Tuning a minibinder against Frog virus 3 ICP-18

The starting design is an 81-residue minibinder that lays its strands against the strands and neighbouring loops of its target, the immediate-early protein ICP-18 of Frog virus 3.

Target sequence: MRMIQAYLCDSVSGEPYTCKGDLCEIPFNRNFTIDLVNLSVSTEFQVKITMTPHHDLGTFVVEPKNVFSIKRAVKGDAAFKVERAAGWLPDTPQVLTLFVYERLNPVEWHSECMYENLETDGGTVIVPGEATGQRFGTATEVPTMFLFKRMFVVKGV

Starting design: MKKKFKIYLFFEPDKKDKNGKPYVRVYININGKKPKTVDVPEEKFEEFAKELAKKTGAIIFIFRLSKSDDDYFVLFKVLKQ

The two are predicted to dock like this:
Amino acid sequence: MRMIQAYLCDSVSGEPYTCKGDLCEIPFNRNFTIDLVNLSVSTEFQVKITMTPHHDLGTFVVEPKNVFSIKRAVKGDAAFKVERAAGWLPDTPQVLTLFVYERLNPVEWHSECMYENLETDGGTVIVPGEATGQRFGTATEVPTMFLFKRMFVVKGV
Amino acid sequence: MKKKFKIYLFFEPDKKDKNGKPYVRVYININGKKPKTVDVPEEKFEEFAKELAKKTGAIIFIFRLSKSDDDYFVLFKVLKQ
């Protein structure tokens, strides 16, 4: 069981979208956030997030008993928003991939996992939305252990 | 209407005081920073959360802390006033 949970949330209401398995249907022209919830009493998690076609959104640290609501990629200031693709492009969903790591005591040894990037083209795109004003700090680099990968297949509705 | 902000409550379940009376340890998180801790009798926890929502005007998100890897609940409750 995973003590770190992730949700795609409506930026207006703050409430999470219900997903069927990995498929999350998000209304077009709505800003959304990626909310990371750490339900552990003591474990810090580190989450790398990518979006197809393999855009690195950043790496985020979530402290125990805390929520990190990611309103934008580390680079840029625009919110996440789902738009219709132009023209007659295939209706291929965008994929958000979360790589979840446990942050370890600096004196422990561990191996890091390899990652593979995937490229897709589709009729649903995640585009820059309105400016968020969200600011990010830096986190101390520590040893990590890969735990699991979570995928959201995002489709506009 | 006043600007709304979010408060995250994380609670540890299944705690008992020295007399065996159940209570919850509540971690109150505002702005995603270090939580403030308070112990609340279990039977009064819902009232505590509702009072907090009323006093602050915030949207209260309530999460149960995981006791083990078998816990599935992610978002316990949302309170609005």

The binder's Tyr8, Phe10, Phe63 and Leu65 cover a hydrophobic patch formed by target Val37, Leu39 and Val67. Binder Asn29 hydrogen-bonds to target Lys65 and Asn66, and binder Lys80 pairs with target Glu15. All structures and binding changes here come from computation, not measurement. Each mutant alters the binder and is compared with the running best.

Is binding stronger or weaker with Tyr8 to Phe?

Prediction: Weaker. Tyr8, on the first strand, rests against target Val67. Phe keeps the ring and drops the hydroxyl, but the mutant cannot be placed reliably, and the old contact does not explain why.

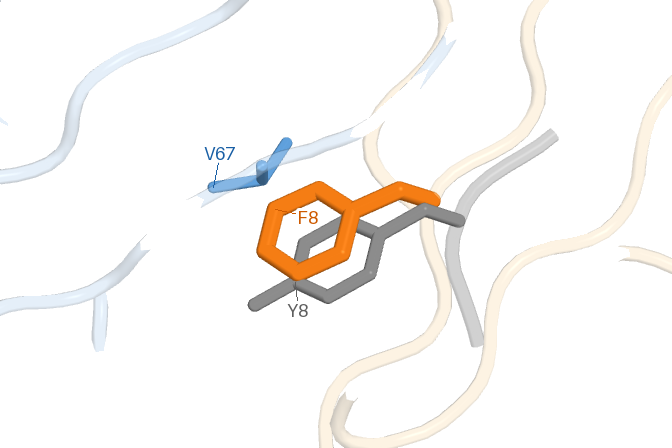
Tyr8 to Phe beside target Val67, with the old side chain gray, the new one orange and the target blue. Only one of the repeated predictions is pictured each time, with dashes for its possible hydrogen bonds; the text goes by what most predictions agree on, which may be fewer bonds.

Would Gly32 to Pro, Arg64 to Leu and Asp69 to Trp hurt the binder's grip?

Prediction: Yes, they would weaken it. Gly32 and Asp69 sit in loops and Arg64 on the fifth strand, all just grazing the target. No dependable binding arrangement emerges, perhaps because a rigid proline or the lost charges disturb the binder itself.

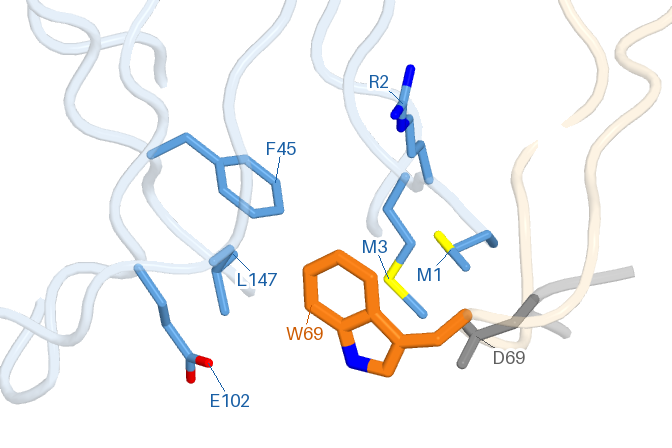
Asp69 to Trp near target Met1, Arg2 and Met3.

Suppose we introduce Ser66 to Ala. What happens to binding?

Prediction: It increases slightly. This loop residue touches target Met3 and forms a backbone hydrogen bond with target Leu39, and Ala does both without a hydroxyl. Elsewhere, binder Lys4 gains a backbone bond to target Val12, and binder Tyr8 a hydrogen bond to target Asp35. This becomes the running best.

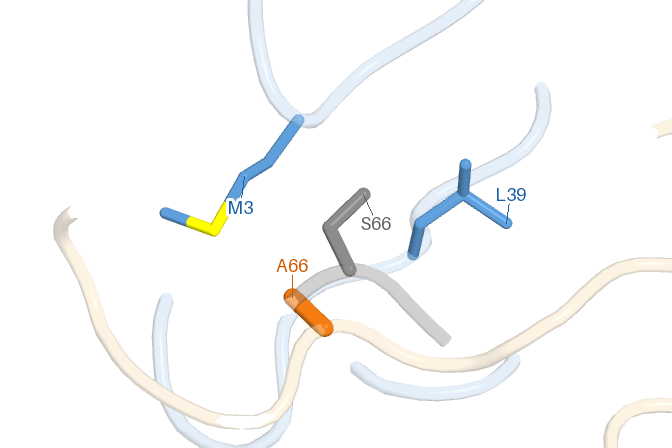
Ser66 to Ala with target Met3 and Leu39.

What happens if we go with Lys67 to Tyr?

Prediction: Binding is roughly unchanged. The loop lysine has no lasting partner, whereas the ring reaches target Val41. Other contacts disappear, including binder Asn29's bond to the backbone of target Lys65, so gains and losses may cancel. Lys67 stays.

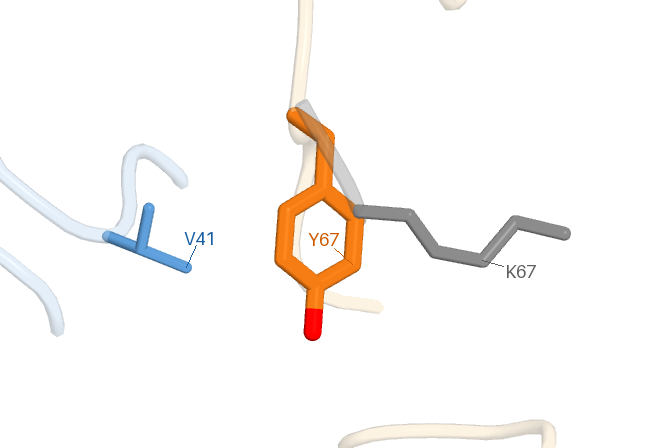
Lys67 to Tyr beside target Val41.

What is the impact on binding of Lys6 to Glu, Phe61 to Thr and Val74 to Leu?

Prediction: Negative, most likely. Beforehand, strand residue Lys6 forms a salt bridge with target Asp35, strand residue Phe61 lies against target Cys9 and Pro16, and loop residue Val74 meets target Gln5. The mutant's placement is uncertain. Repulsion between Glu6 and target Asp35 is plausible, though the three mutations cannot be separated.

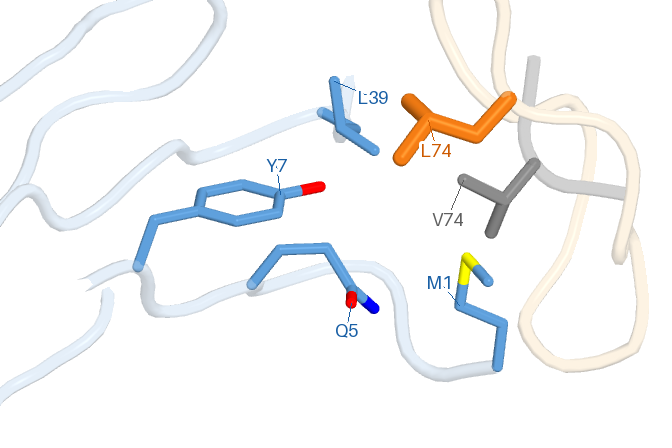
Val74 to Leu among target Gln5, Tyr7 and Leu39.

After Ile59 to Lys, does the binder hold on more or less avidly?

Prediction: Apparently neither. On the fifth strand, Ile59 leans on target Gly14 and Glu15. Lys instead forms a salt bridge with that glutamate and bonds to the backbone of target Ser13. The binder shifts, however, and its Lys6 loses the bridge to target Asp35, possibly offsetting the gain. Ile59 stays.

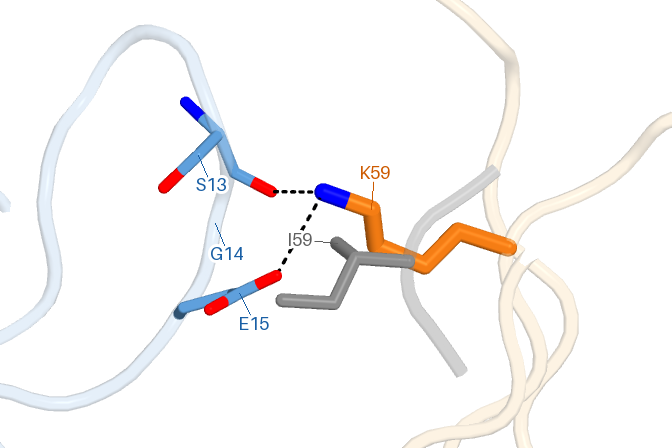
Ile59 to Lys with target Ser13, Gly14 and Glu15.

With Ala66 in place, does Tyr8 to Phe make binding stronger or weaker?

Prediction: Weaker. In the running best, the Tyr8 hydroxyl bonds to target Asp35 while the ring touches target Val67. Phe cannot make that bond, which may contribute, although it also fares poorly in the starting design, where the bond is not seen. Again no trustworthy complex results.

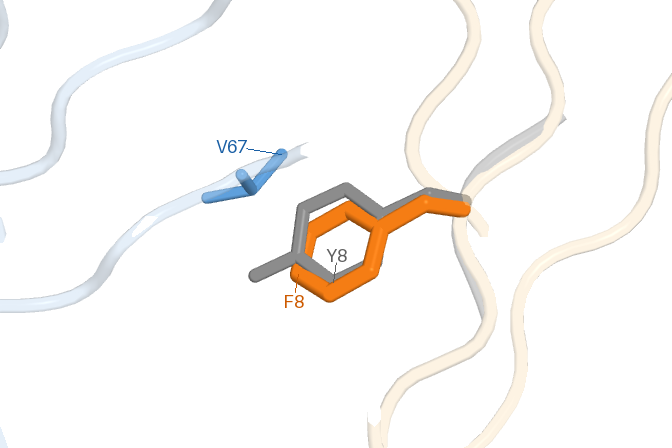
Tyr8 to Phe near target Val67, with the old binder laid onto the new pose.

Would Lys4 to Arg, Phe10 to Leu and Asn29 to Lys hurt the grip?

Prediction: No, they would improve it greatly. Loop residue Arg4 keeps the backbone bond to target Val12. On the first strand, the smaller Leu10 leaves target Val37 and Leu39 for Val67, still touching target Lys65 and Asn66. On the third, Lys29 also meets target Val67, giving up a bond to the backbone of target Lys65. Binder Met1 and Lys3 gain contacts too. A snugger fit around that valine may help, but no mutation can be credited alone. All three enter the running best.

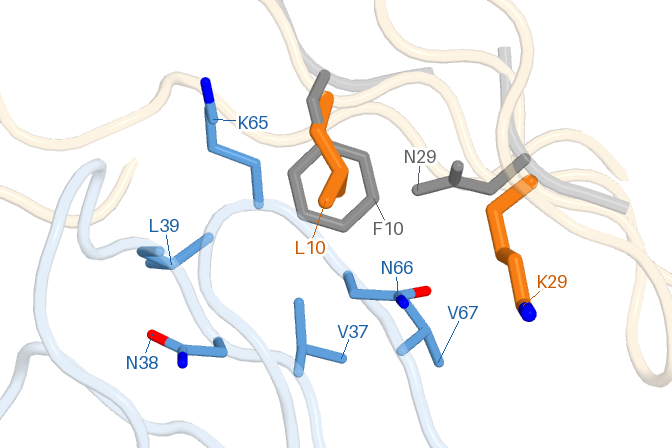
Phe10 to Leu and Asn29 to Lys around target Val37, Leu39, Lys65, Asn66 and Val67.

If we introduce Asn31 to Gln, what happens to binding?

Prediction: It decreases. The longer amide keeps this loop's contact with target Ser69 and adds a hydrogen bond to its backbone. Binder Leu65 loses touch with target Val41, but the contacts offer no clear explanation.

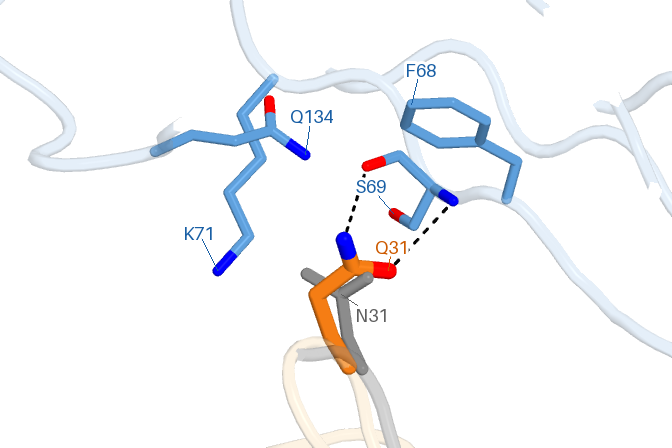
Asn31 to Gln near target Ser69 and Lys71.

What if we go with Lys3 to Glu, Asn31 to Asp and Asp69 to Glu?

Prediction: Binding gets weaker. Among these loop residues, position 3 moves from target Val12 to Ser11, position 31 trades target Ser69 for a salt bridge with target Lys71, and position 69 settles against target Met3. Binder Met1 loses target Ser13 and Arg30, and binder Lys6 its bond to target Thr33, which may outweigh the new bridge.

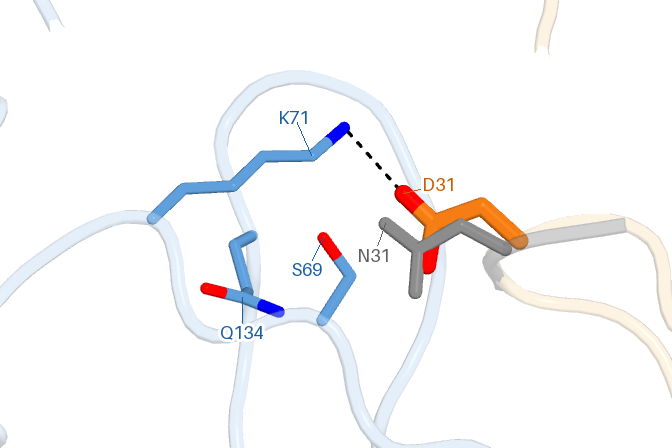
Asn31 to Asp with target Ser69, Lys71 and Gln134.

How would you describe the impact of Lys3 to Glu, Lys6 to Arg and Phe73 to Ala?

Prediction: Negligible, most likely. Glu3 touches target Ser11 as well as Val12. Arg6 preserves the bridge to target Asp35 and swaps a bond to target Ser69 for one to the backbone of target Asp10. Loop residue Ala73 reaches target Gln5 and Leu39, where Phe has no regular partner. Binder Met1 again loses contacts, perhaps balancing these gains. Nothing is carried forward.

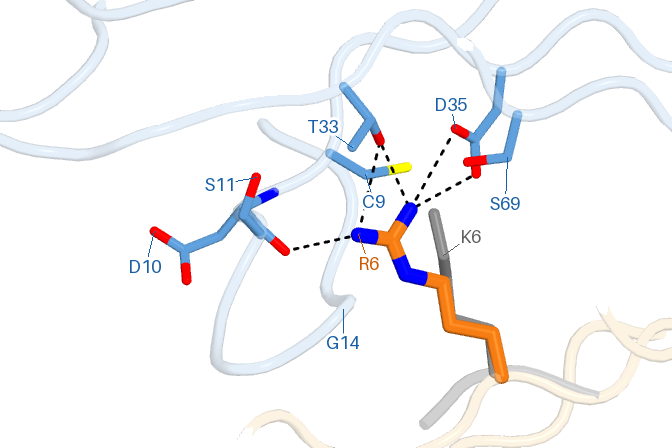
Lys6 to Arg near target Asp10, Thr33 and Asp35, with the old binder laid onto the new pose.

After Lys6 to Arg, Ile59 to Leu and Phe61 to Gln, does the design bind more or less avidly?

Prediction: Less avidly, it seems. Arg6 holds target Asp35 but loses target Ser69, and Leu59 keeps isoleucine's partners. Gln61 replaces ring packing against target Cys9 and Pro16 with a bond to the backbone of target Gly14. That may be a poor exchange on a nonpolar surface.

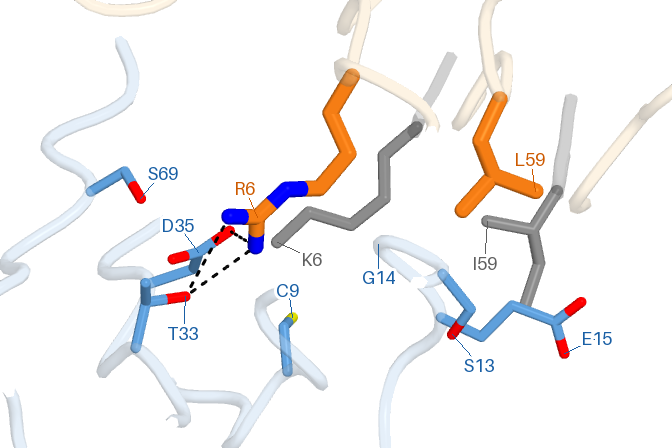
Lys6 to Arg and Ile59 to Leu near target Cys9, Gly14, Glu15 and Asp35.

Stronger or weaker: how does a mutant with Lys6 to Arg, Asn31 to Asp and Ile59 to Leu bind?

Prediction: Stronger. Arg6, with its broad, donor-rich tip, keeps lysine's partners and adds target Cys9 and a bond to the backbone of target Gly14. Asp31 leaves target Ser69 to pair with target Lys71, while Leu59 still rests on target Gly14 and Glu15. Unlike the previous mutant, this one has both Phe61 and Asp31, so either could account for the difference. It becomes the running best.

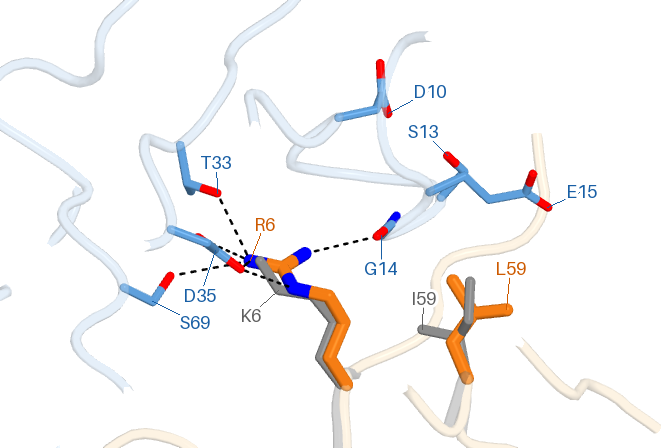
Lys6 to Arg and Ile59 to Leu with target Gly14, Glu15, Thr33, Asp35 and Ser69.

Would Tyr72 to Glu hurt the binder's grip?

Prediction: Yes, it would weaken binding. This loop tyrosine lies against target Arg2 and hydrogen-bonds to it through the backbone. Despite its complementary charge, Glu only brushes target Met1, suggesting that the ring helps seat the loop. Tyr72 stays.

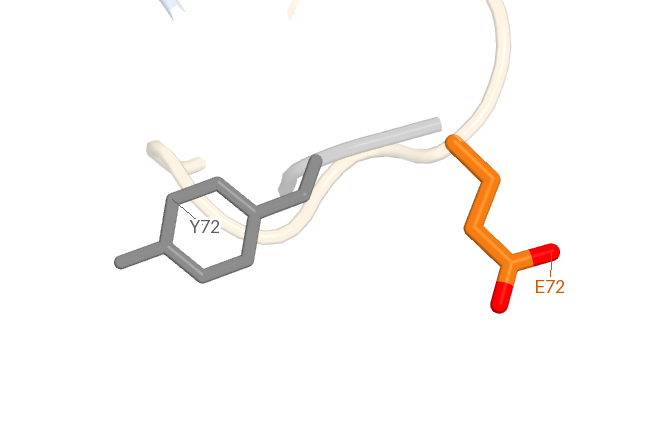
Tyr72 to Glu, with the old binder laid onto the new pose.

The best design overall carries Lys4 to Arg, Lys6 to Arg, Phe10 to Leu, Asn29 to Lys, Asn31 to Asp, Ile59 to Leu and Ser66 to Ala. It is predicted to bind far better than the start, with a confidently modelled interface.

Final design: MKKRFRIYLLFEPDKKDKNGKPYVRVYIKIDGKKPKTVDVPEEKFEEFAKELAKKTGALIFIFRLAKSDDDYFVLFKVLKQ

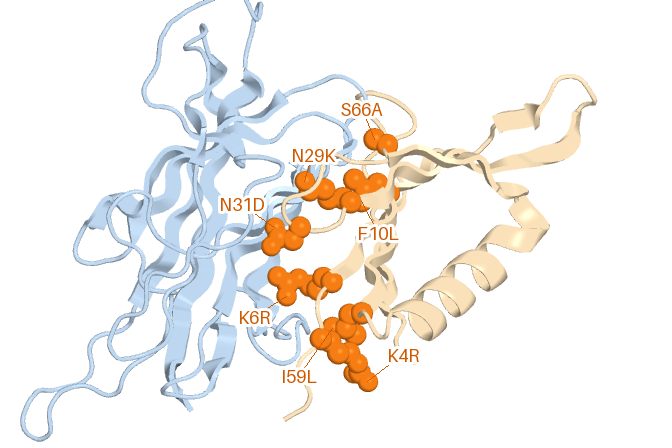
The final complex, with the target pale blue, the binder pale orange and the changed side chains as orange spheres.

Against this target, the predictions favor a positive side chain at binder position 6 and tyrosine at 8, both engaging target Asp35. They favor Leu10 and Lys29 around target Val67, tested together with Arg4, while Phe63 and Leu65 cover target Leu39. Backbone bonds from binder positions 4 and 66 secure the edges, with Ala slightly preferred at 66. Aromatic rings appear to suit positions 61 and 72, and an aliphatic chain suffices at 59. Asp31 can pair with target Lys71, though the result depends on the accompanying mutations.

The predictions argue against Phe8, Gln31 and Glu72 and, less certainly, against an acid at 6, a polar residue at 61, or Pro32, Leu64 and Trp69 combined. They tend to favor new salt bridges only when the existing network around binder position 6 survives.